# Minibinder design against an ABM domain-containing protein

The target was an ABM domain-containing protein from Gammaproteobacteria.

Target sequence: MFFIEVFERVHRDRESEYLQLSRDNDIIVRQNEPGMLIHIQTRVAEDDVSVTYRWQETYTDVDAFRLHRQTPNVQAHMEQLADGILVEPISIVVYCDWPEERQRKWLERTENLSFATLASGYLR

Starting binder sequence: GIDKSLSEVTLEELPEYFSEPENAHLLLAYRTLRAKGKSPEAALARVKRDEARYQSAAAGNYSEEDLRNLFRYR

In silico complex, binder last:
């Protein structure tokens, strides 16, 4: 299994629109992507001008995650969020038991990624 | 419904093509791009390109650009 968290900080006055876009996309992801096992969104923080939502996403494997990111509906969705809805770029936390070398190779490809290396537990 | 691949679909055929539930993800992508202000032609072209990339990746054919795009953000 491959598990990530995605943090999306949105303008407070765009929150209702953001939630509707999220629901529309989630319906399609649920119908179209059997490799997505958990796709849940929770409201985790706020301040005077923004609200932060967390997605917890579990995939059958890394390839299922890669395919999710490449679907046309997700590509268009992320572009729309970046156009005035997000306060800042999203951040992604990958939960893993990977060797440090593998983590470093992923970090070379993006600035918005961090790793939460398992101290205990497992991802089957 | 239209029984052809997305690569062959014209603008005139879009209403019928998008009426099929199996194409709902493509309708959502198209509608999202139109809401951002893209022309019908540009939105359809983008959906066709993105679907072709997705199908290639699903078949196991992916590029270094696809690997870099896993986390496409600024």
């Amino acid at each position: 299994m491959f598990f990530i968290e995605v943090f999306e900080r949105v303008h407070r006055d765009r929150e209702s629109e953001y939630l509707q876009l999220s629901r529309d996309n989630d319906i399609i992801v649920r119908q179209n992507e059997p490799g997505m096992l958990i796709h849940i969104q929770t409201r985790v923080a706020e301040d005077d001008v923004s609200v932060t939502y967390r997605w917890q996403e579990t995939y059958t494997d890394v390839d299922a995650f890669r395919l999710h990111r490449q679907t046309p509906n997700v590509q268009a969705h992320m572009e729309q969020l970046a156009d005035g809805i997000l306060v800042e770029p999203i951040s992604i936390v990958v939960y893993c038991d990977w060797p440090e070398e593998r983590q470093r190779k992923w970090l070379e490809r993006t600035e918005n990624l961090s790793f939460a290396t398992l101290a205990s537990g497992y991802l089957r | 419904g239209i029984d052809k691949s997305l690569s062959e679909v014209t603008l005139e055929e879009l209403p019928e093509y998008f009426s099929e539930p199996e194409n709902a993800h493509l309708l959502l992508a198209y509608r999202t791009l139109r809401a951002k202000g893209k022309s019908p032609e540009a939105a359809l072209a983008r959906v066709k390109r993105d679907e072709a990339r997705y199908q290639s990746a699903a078949a196991g054919n992916y590029s270094e650009e696809d690997l870099r795009n896993l986390f496409r953000y600024r």

Every structure and binding outcome described here was predicted by computation rather than measured.

## Step 1: D66A

Binder D66, in helix 4, only grazed target Q70. With D66A installed, the binder was predicted to be about equivalent to the starting design, which was retained. Alanine grazed Q70 too, suggesting that the carboxylate contributed little at this stage.

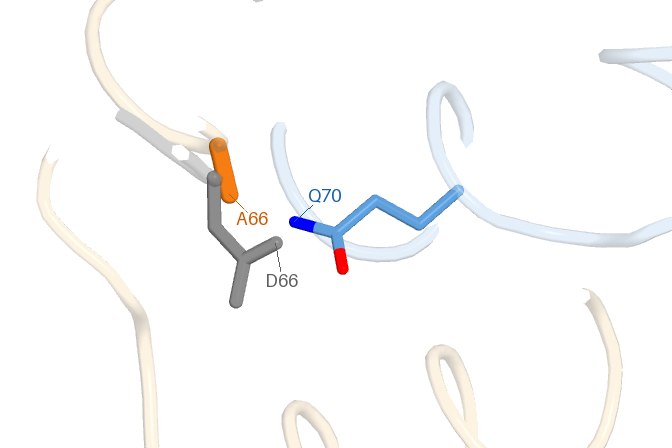
D66A beside target Q70, with the old side chain in gray, the new one in orange and the target in blue. Here and below, any dashes link polar atoms that lie close in one sampled model; the discussion ignores those that don't recur across predictions.

## Step 2: Y62F

Binder Y62, in a loop, rested against target R66. In this binder, Y62F did not appreciably alter predicted binding and was not kept. Phenylalanine touched target D63, R66 and L67, while binder L67 lost contact with target R109. The hydroxyl seemed dispensable.

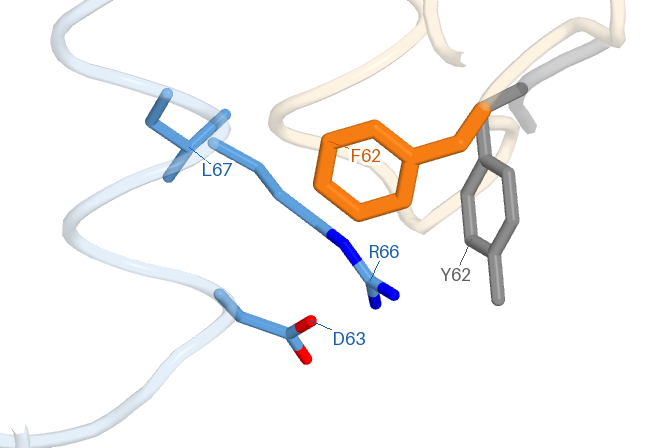
Y62F with target D63, R66 and L67.

## Step 3: A58G

Binder A58, in helix 3, lightly touched target L67. A58G made the predicted affinity fall sharply and was discarded. The variant could not be placed reliably on the target. So slight a contact hardly explains this, but glycine's flexibility may have destabilized the helix.

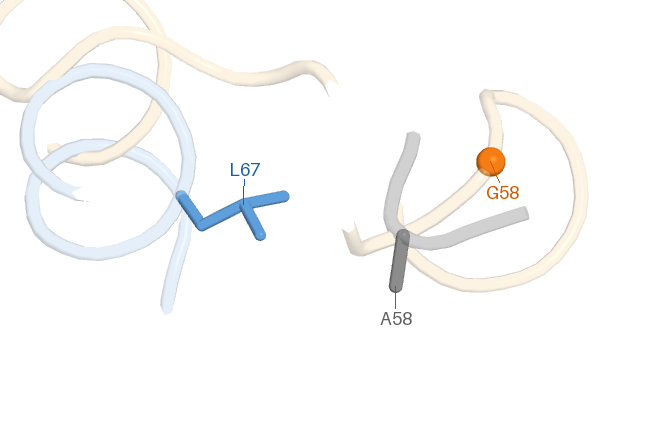
A58G near target L67, with the variant laid onto the earlier design's pose.

## Step 4: A24V

Binder A24, in helix 2, brushed target I28. The predicted effect of A24V on binding was detrimental, so the starting design stayed. Valine made no lasting target contact, and neighboring contacts shifted: binder H25 and A29 gained backbone hydrogen bonds with target N73, while binder L28 lost target N25 and N73. The β-branched valine may have suited the helix less well than alanine.

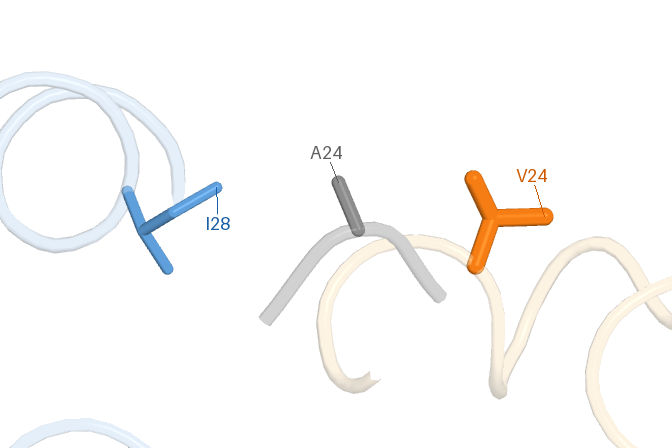
A24V near target I28.

## Step 5: L28N

Binder L28, also in helix 2, lay against target D24, N25, I28 and N73. Predicted binding after L28N was much weaker, and the change was dropped. No dependable binding arrangement emerged. Asparagine is polar near its backbone and a poor helix former, so it may have failed both to cover target I28 and to support helix 2.

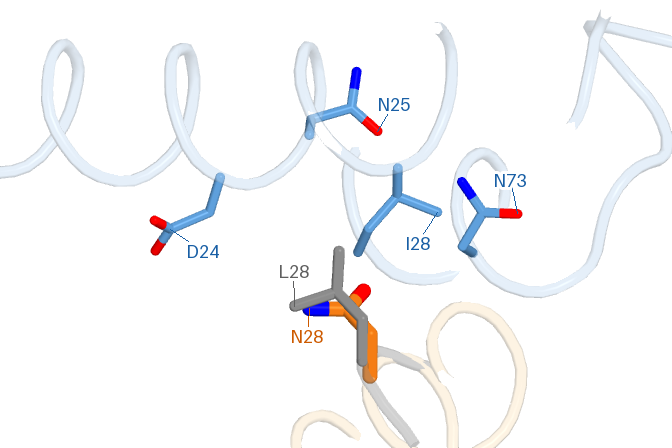
L28N with target D24, N25, I28 and N73.

## Step 6: L67D

Binder L67, in helix 4, sat against target R66 and R109. L67D appeared highly beneficial to predicted binding, and this variant became the best design so far. Aspartate formed salt bridges with both arginines. The likely reason for the gain was that a negative charge complemented this positive patch, which leucine could only lean on. Contacts around target N73 also shifted, but the same shifts had accompanied the loss in step 4, so they were a poor explanation.

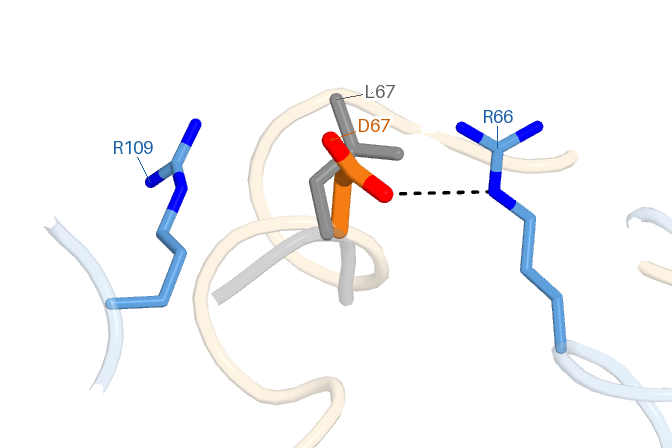
L67D with target R66 and R109.

## Step 7: H25Y, L28Q and K36M

All three changes lay in binder helix 2. H25 touched target N32 and had a backbone hydrogen bond with N73, L28 touched target D24 and I28, and K36 lay along target E79 and Q80 with a salt bridge to D83. With these changes installed, the binder was predicted to be superior, and it became the best design so far.

Binder Y25 covered target N32, P72 and N73, Q28 met target I28 and N73, and M36 lay against target E79, Q80 and D83 without the salt bridge. The larger ring may have improved packing, and glutamine, longer and more helix-friendly than asparagine, may have fitted where N28 had not. No change could be credited individually.

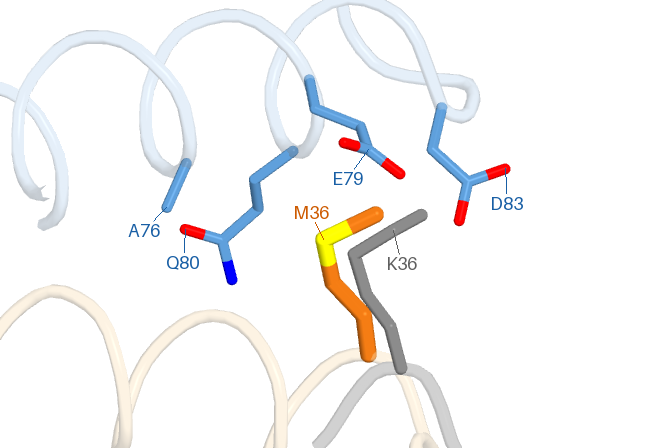
K36M with target A76, E79, Q80 and D83.

## Step 8: Y54I, Y73D and R74Y

Binder Y54, in helix 3, spanned target L67, Q70, T71 and P72. In the binder's tail, Y73 contacted target M78, A82, L86, P89 and I90, while R74 skimmed Q75. Together, Y54I, Y73D and R74Y greatly reduced predicted binding and were rejected.

Binder I54 no longer reached target P72, and D73 gave up the largely hydrophobic patch, merely brushing Q75. Y74 took over target M78 and I90, but binder R68 came close to the like-charged target R109. Losing the original aromatic rings was a plausible cause, though the effects could not be separated.

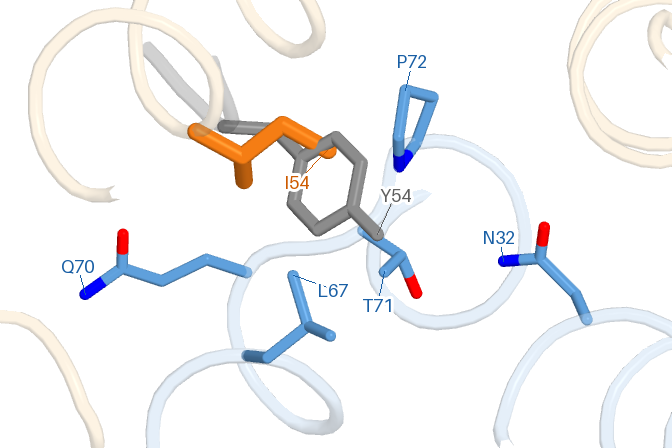
Y54I with target N32, L67, Q70, T71 and P72.

## Step 9: A57M

Binder A57, in helix 3, had marginal contact with target L67 and Q70. When the binder was modified by A57M, its predicted affinity held roughly steady, and alanine was retained. Methionine settled against target R66, L67 and Q70. The added contact brought no clear gain, perhaps because fixing a flexible side chain in place has its own cost.

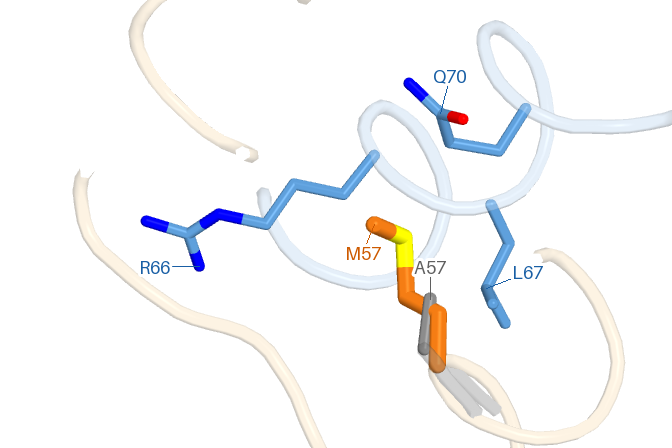
A57M with target R66, L67 and Q70.

## Step 10: Y25A, M36S and A58K

Binder Y25 covered target N32, P72 and N73, M36 lay along target E79, Q80 and D83, and A58 grazed target L67. The predicted effect of Y25A, M36S and A58K was strongly detrimental, and none was kept.

Binder A25 only skimmed target I28, N32 and N73, S36 had no stable contact, and K58 still just grazed L67. Binder Q28 also lost target N73, and binder E64 and R68 lost target R109. Stripping large side chains from helix 2 probably mattered, although a cost from the lysine could not be excluded.

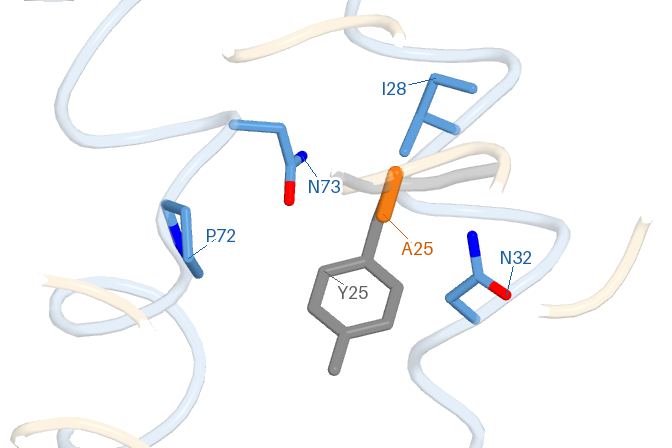
Y25A with target I28, N32, P72 and N73.

## Step 11: L70M

Binder L70, in the tail, nestled against target F65, R66 and R69, with a backbone hydrogen bond to R69. Predicted binding after L70M was about the same, so leucine stayed. Methionine preserved these interactions and also reached target W106. Either hydrophobic side chain seemed adequate here.

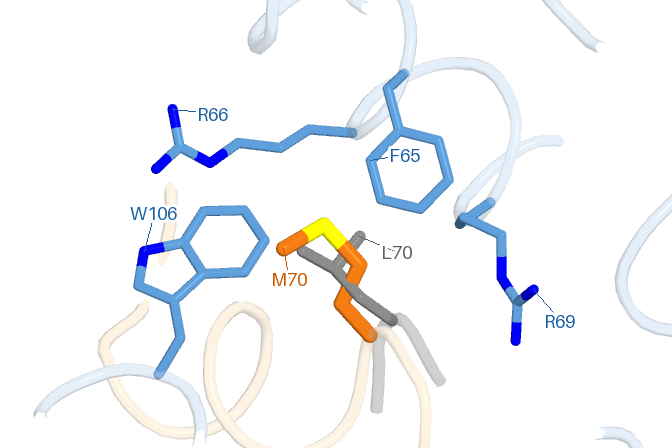
L70M with target F65, R66, R69 and W106.

## Step 12: A58L, E64K and R74Y

Binder A58 brushed target L67, E64 in helix 4 formed a salt bridge with target R109, and R74 brushed target Q75. Taken together, A58L, E64K and R74Y appeared inconsequential for predicted binding and were not adopted.

Binder L58 made fuller contact with target L67 and Y74 met target M78, while K64 lost steady contact. Hydrophobic gains may have offset the lost salt bridge, or all three may have mattered little. That R74Y was tolerated here pointed toward the other changes in step 8.

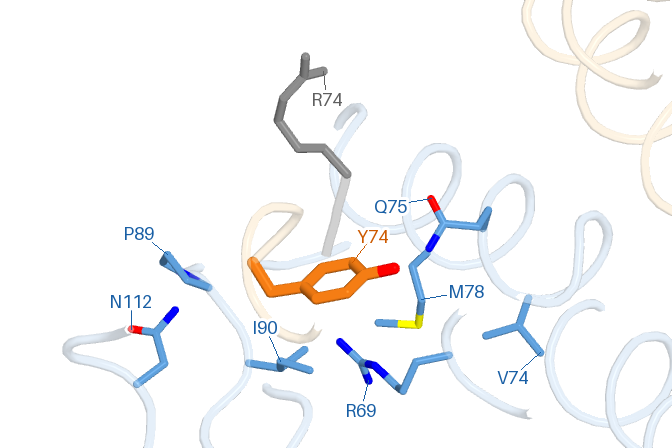
R74Y with target R69, V74, Q75, M78, P89, I90 and N112, with the old binder laid onto the new pose.

## Step 13: A29Y

Binder A29, in helix 2, sat against target P72 and N73. With A29Y installed, the binder was predicted to be far inferior, and it was set aside. Its placement on the target became uncertain. The helix probably approached the target too closely here to leave room for a ring.

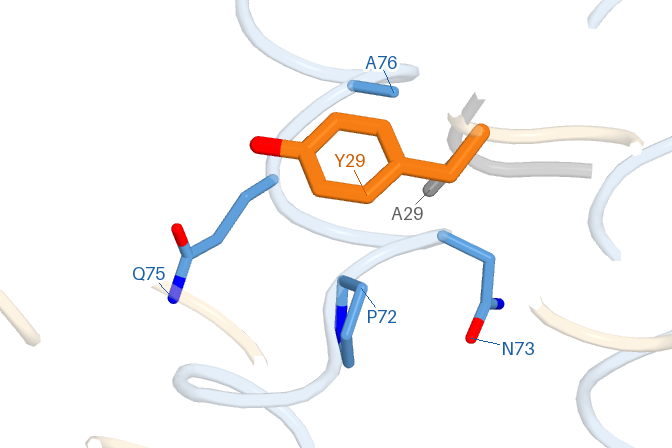
A29Y with target P72, N73, Q75 and A76.

## Step 14: R46Y

Binder R46, in helix 3, formed a salt bridge with target E79. In this binder, R46Y reduced predicted binding and was not kept. Tyrosine found no consistent partner on the target, suggesting that arginine's reach and positive charge were what served this acidic spot.

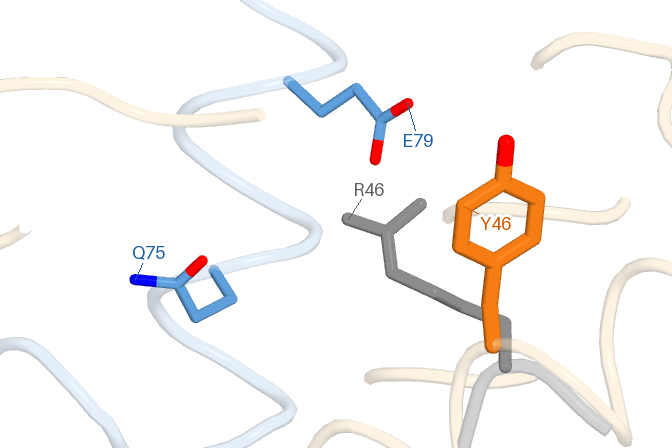
R46Y with target Q75 and E79.

## Step 15: R68E

Binder R68, in helix 4, leaned on target R109. Predicted affinity held about steady through R68E, leaving the best design so far unchanged. Glutamate made only glancing contact with R109, and binder R74 gained a hydrogen bond to target Q75. Unlike D67, this acid formed no salt bridge, so opposite charge seemed to help only when well placed.

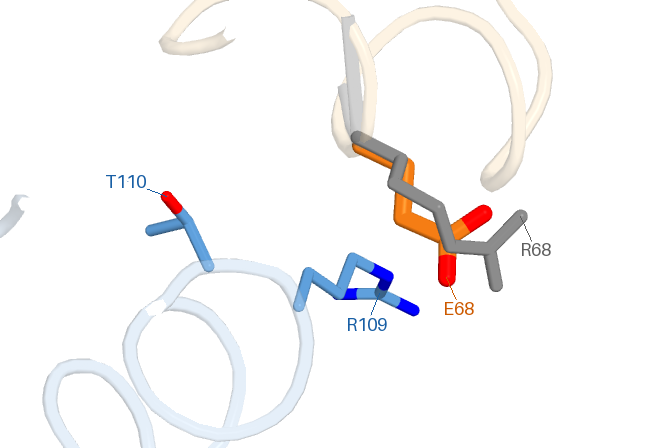
R68E with target R109 and T110.

## Step 16: Y62F

Binder Y62 still rested on target R66, now in a design carrying the changes from steps 6 and 7. The predicted effect of Y62F on binding was favorable, and the variant became the best design so far.

Phenylalanine contacted target R66 and L67. In the tail, binder L70 gained target W106 and binder F71 gained target F2 and V94, although their respective contacts with R69 and T110 were lost, as was binder E64's salt bridge to R109. Removing the hydroxyl may have let the tail settle further into the hydrophobic surface. The same change had been neutral in step 2, so its value apparently depended on the rest of the binder.

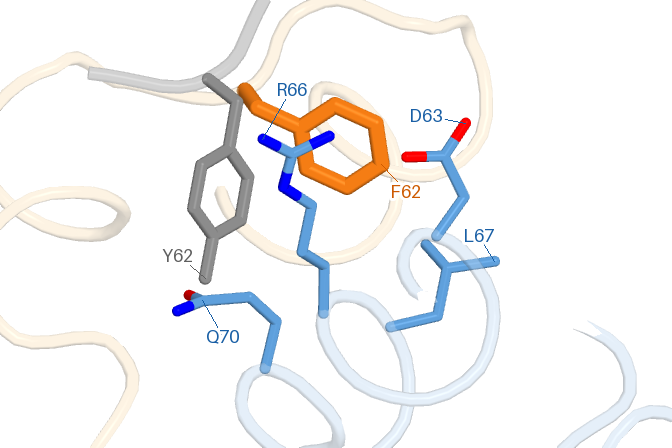
Y62F with target D63, R66, L67 and Q70.

## Step 17: A29L, R46H and A57Q

Binder A29 met target P72 and N73, R46 paired with target E79, and A57 touched target Q70. Predicted binding after A29L, R46H and A57Q was much weaker, and all were discarded. The complex had no reliable modelled arrangement. Crowding at position 29 and loss of the salt bridge would fit steps 13 and 14, but neither cause was isolated here.

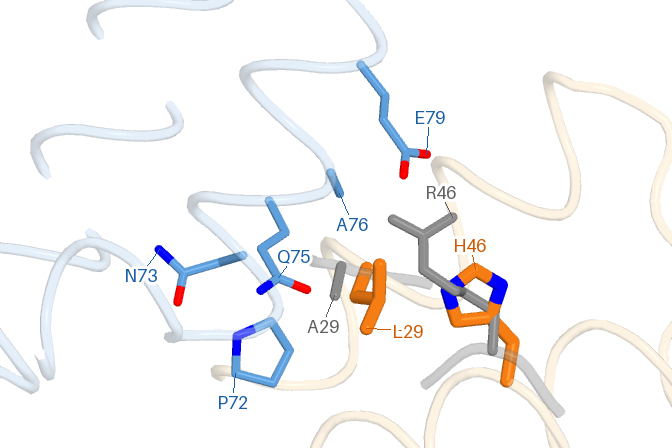
A29L and R46H with target P72, N73, Q75, A76 and E79.

## Step 18: A24V, A29M and D50N

Binder A24 skimmed target I28 and Q31, A29 met target P72 and N73, and D50 in helix 3 touched target P72. The combination of A24V, A29M and D50N appeared highly detrimental to predicted binding and was rejected.

Binder V24 grazed target I28, M29 kept P72 but traded N73 for A76, and N50 kept P72 and added a hydrogen bond to Q75. Binder L33 lost target A76, F62 lost target L67, and Y73 gained target V6. Methionine may have displaced helix 2, but A24V had been unfavorable alone and could have shared the blame.

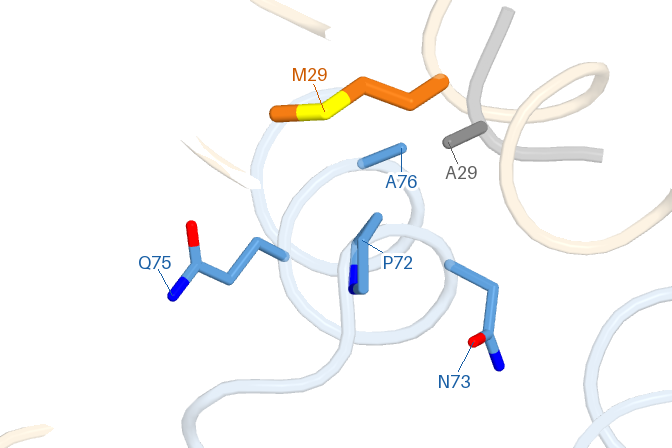
A29M with target P72, N73, Q75 and A76.

## What the target wants from a binder

The best design overall came from step 16 and carried H25Y, L28Q, K36M, Y62F and L67D. It was predicted to bind far better than the starting design, with a confidently modelled interface.

Final binder sequence: GIDKSLSEVTLEELPEYFSEPENAYLLQAYRTLRAMGKSPEAALARVKRDEARYQSAAAGNFSEEDDRNLFRYR

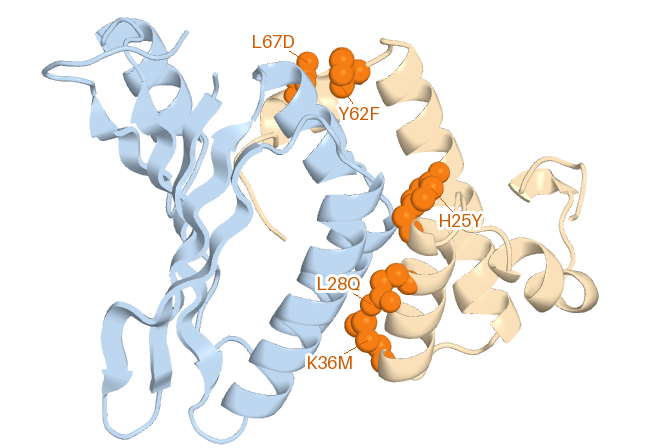
The final complex, with the target in pale blue, the binder in pale orange and side chains differing from the start as orange spheres.

The predictions favored well-placed charges: aspartate at binder position 67, which in the final design paired with target R66, and arginine at 46, opposite target E79. Along the target surface around P72 and N73, they favored a small alanine at binder position 29, flanked by Y25, Q28 and M36, whose benefit was seen only as a group.

They also favored aromatic and hydrophobic cover: binder Y54 over target L67 and Q70 to P72, F62 against target R66 and L67, leucine or methionine at 70 beside target F65, and Y73 on target M78 and I90. Binder F71 sat among target F2, F65, I92, V94, W98, W106 and L113, though it was never varied.

The changes to avoid, by these predictions, were bulk at binder position 29, valine at 24, asparagine at 28, glycine at 58 and loss of arginine at 46. Shrinking Y25 and M36 or replacing Y54 and Y73 also looked costly, on evidence from combined changes only.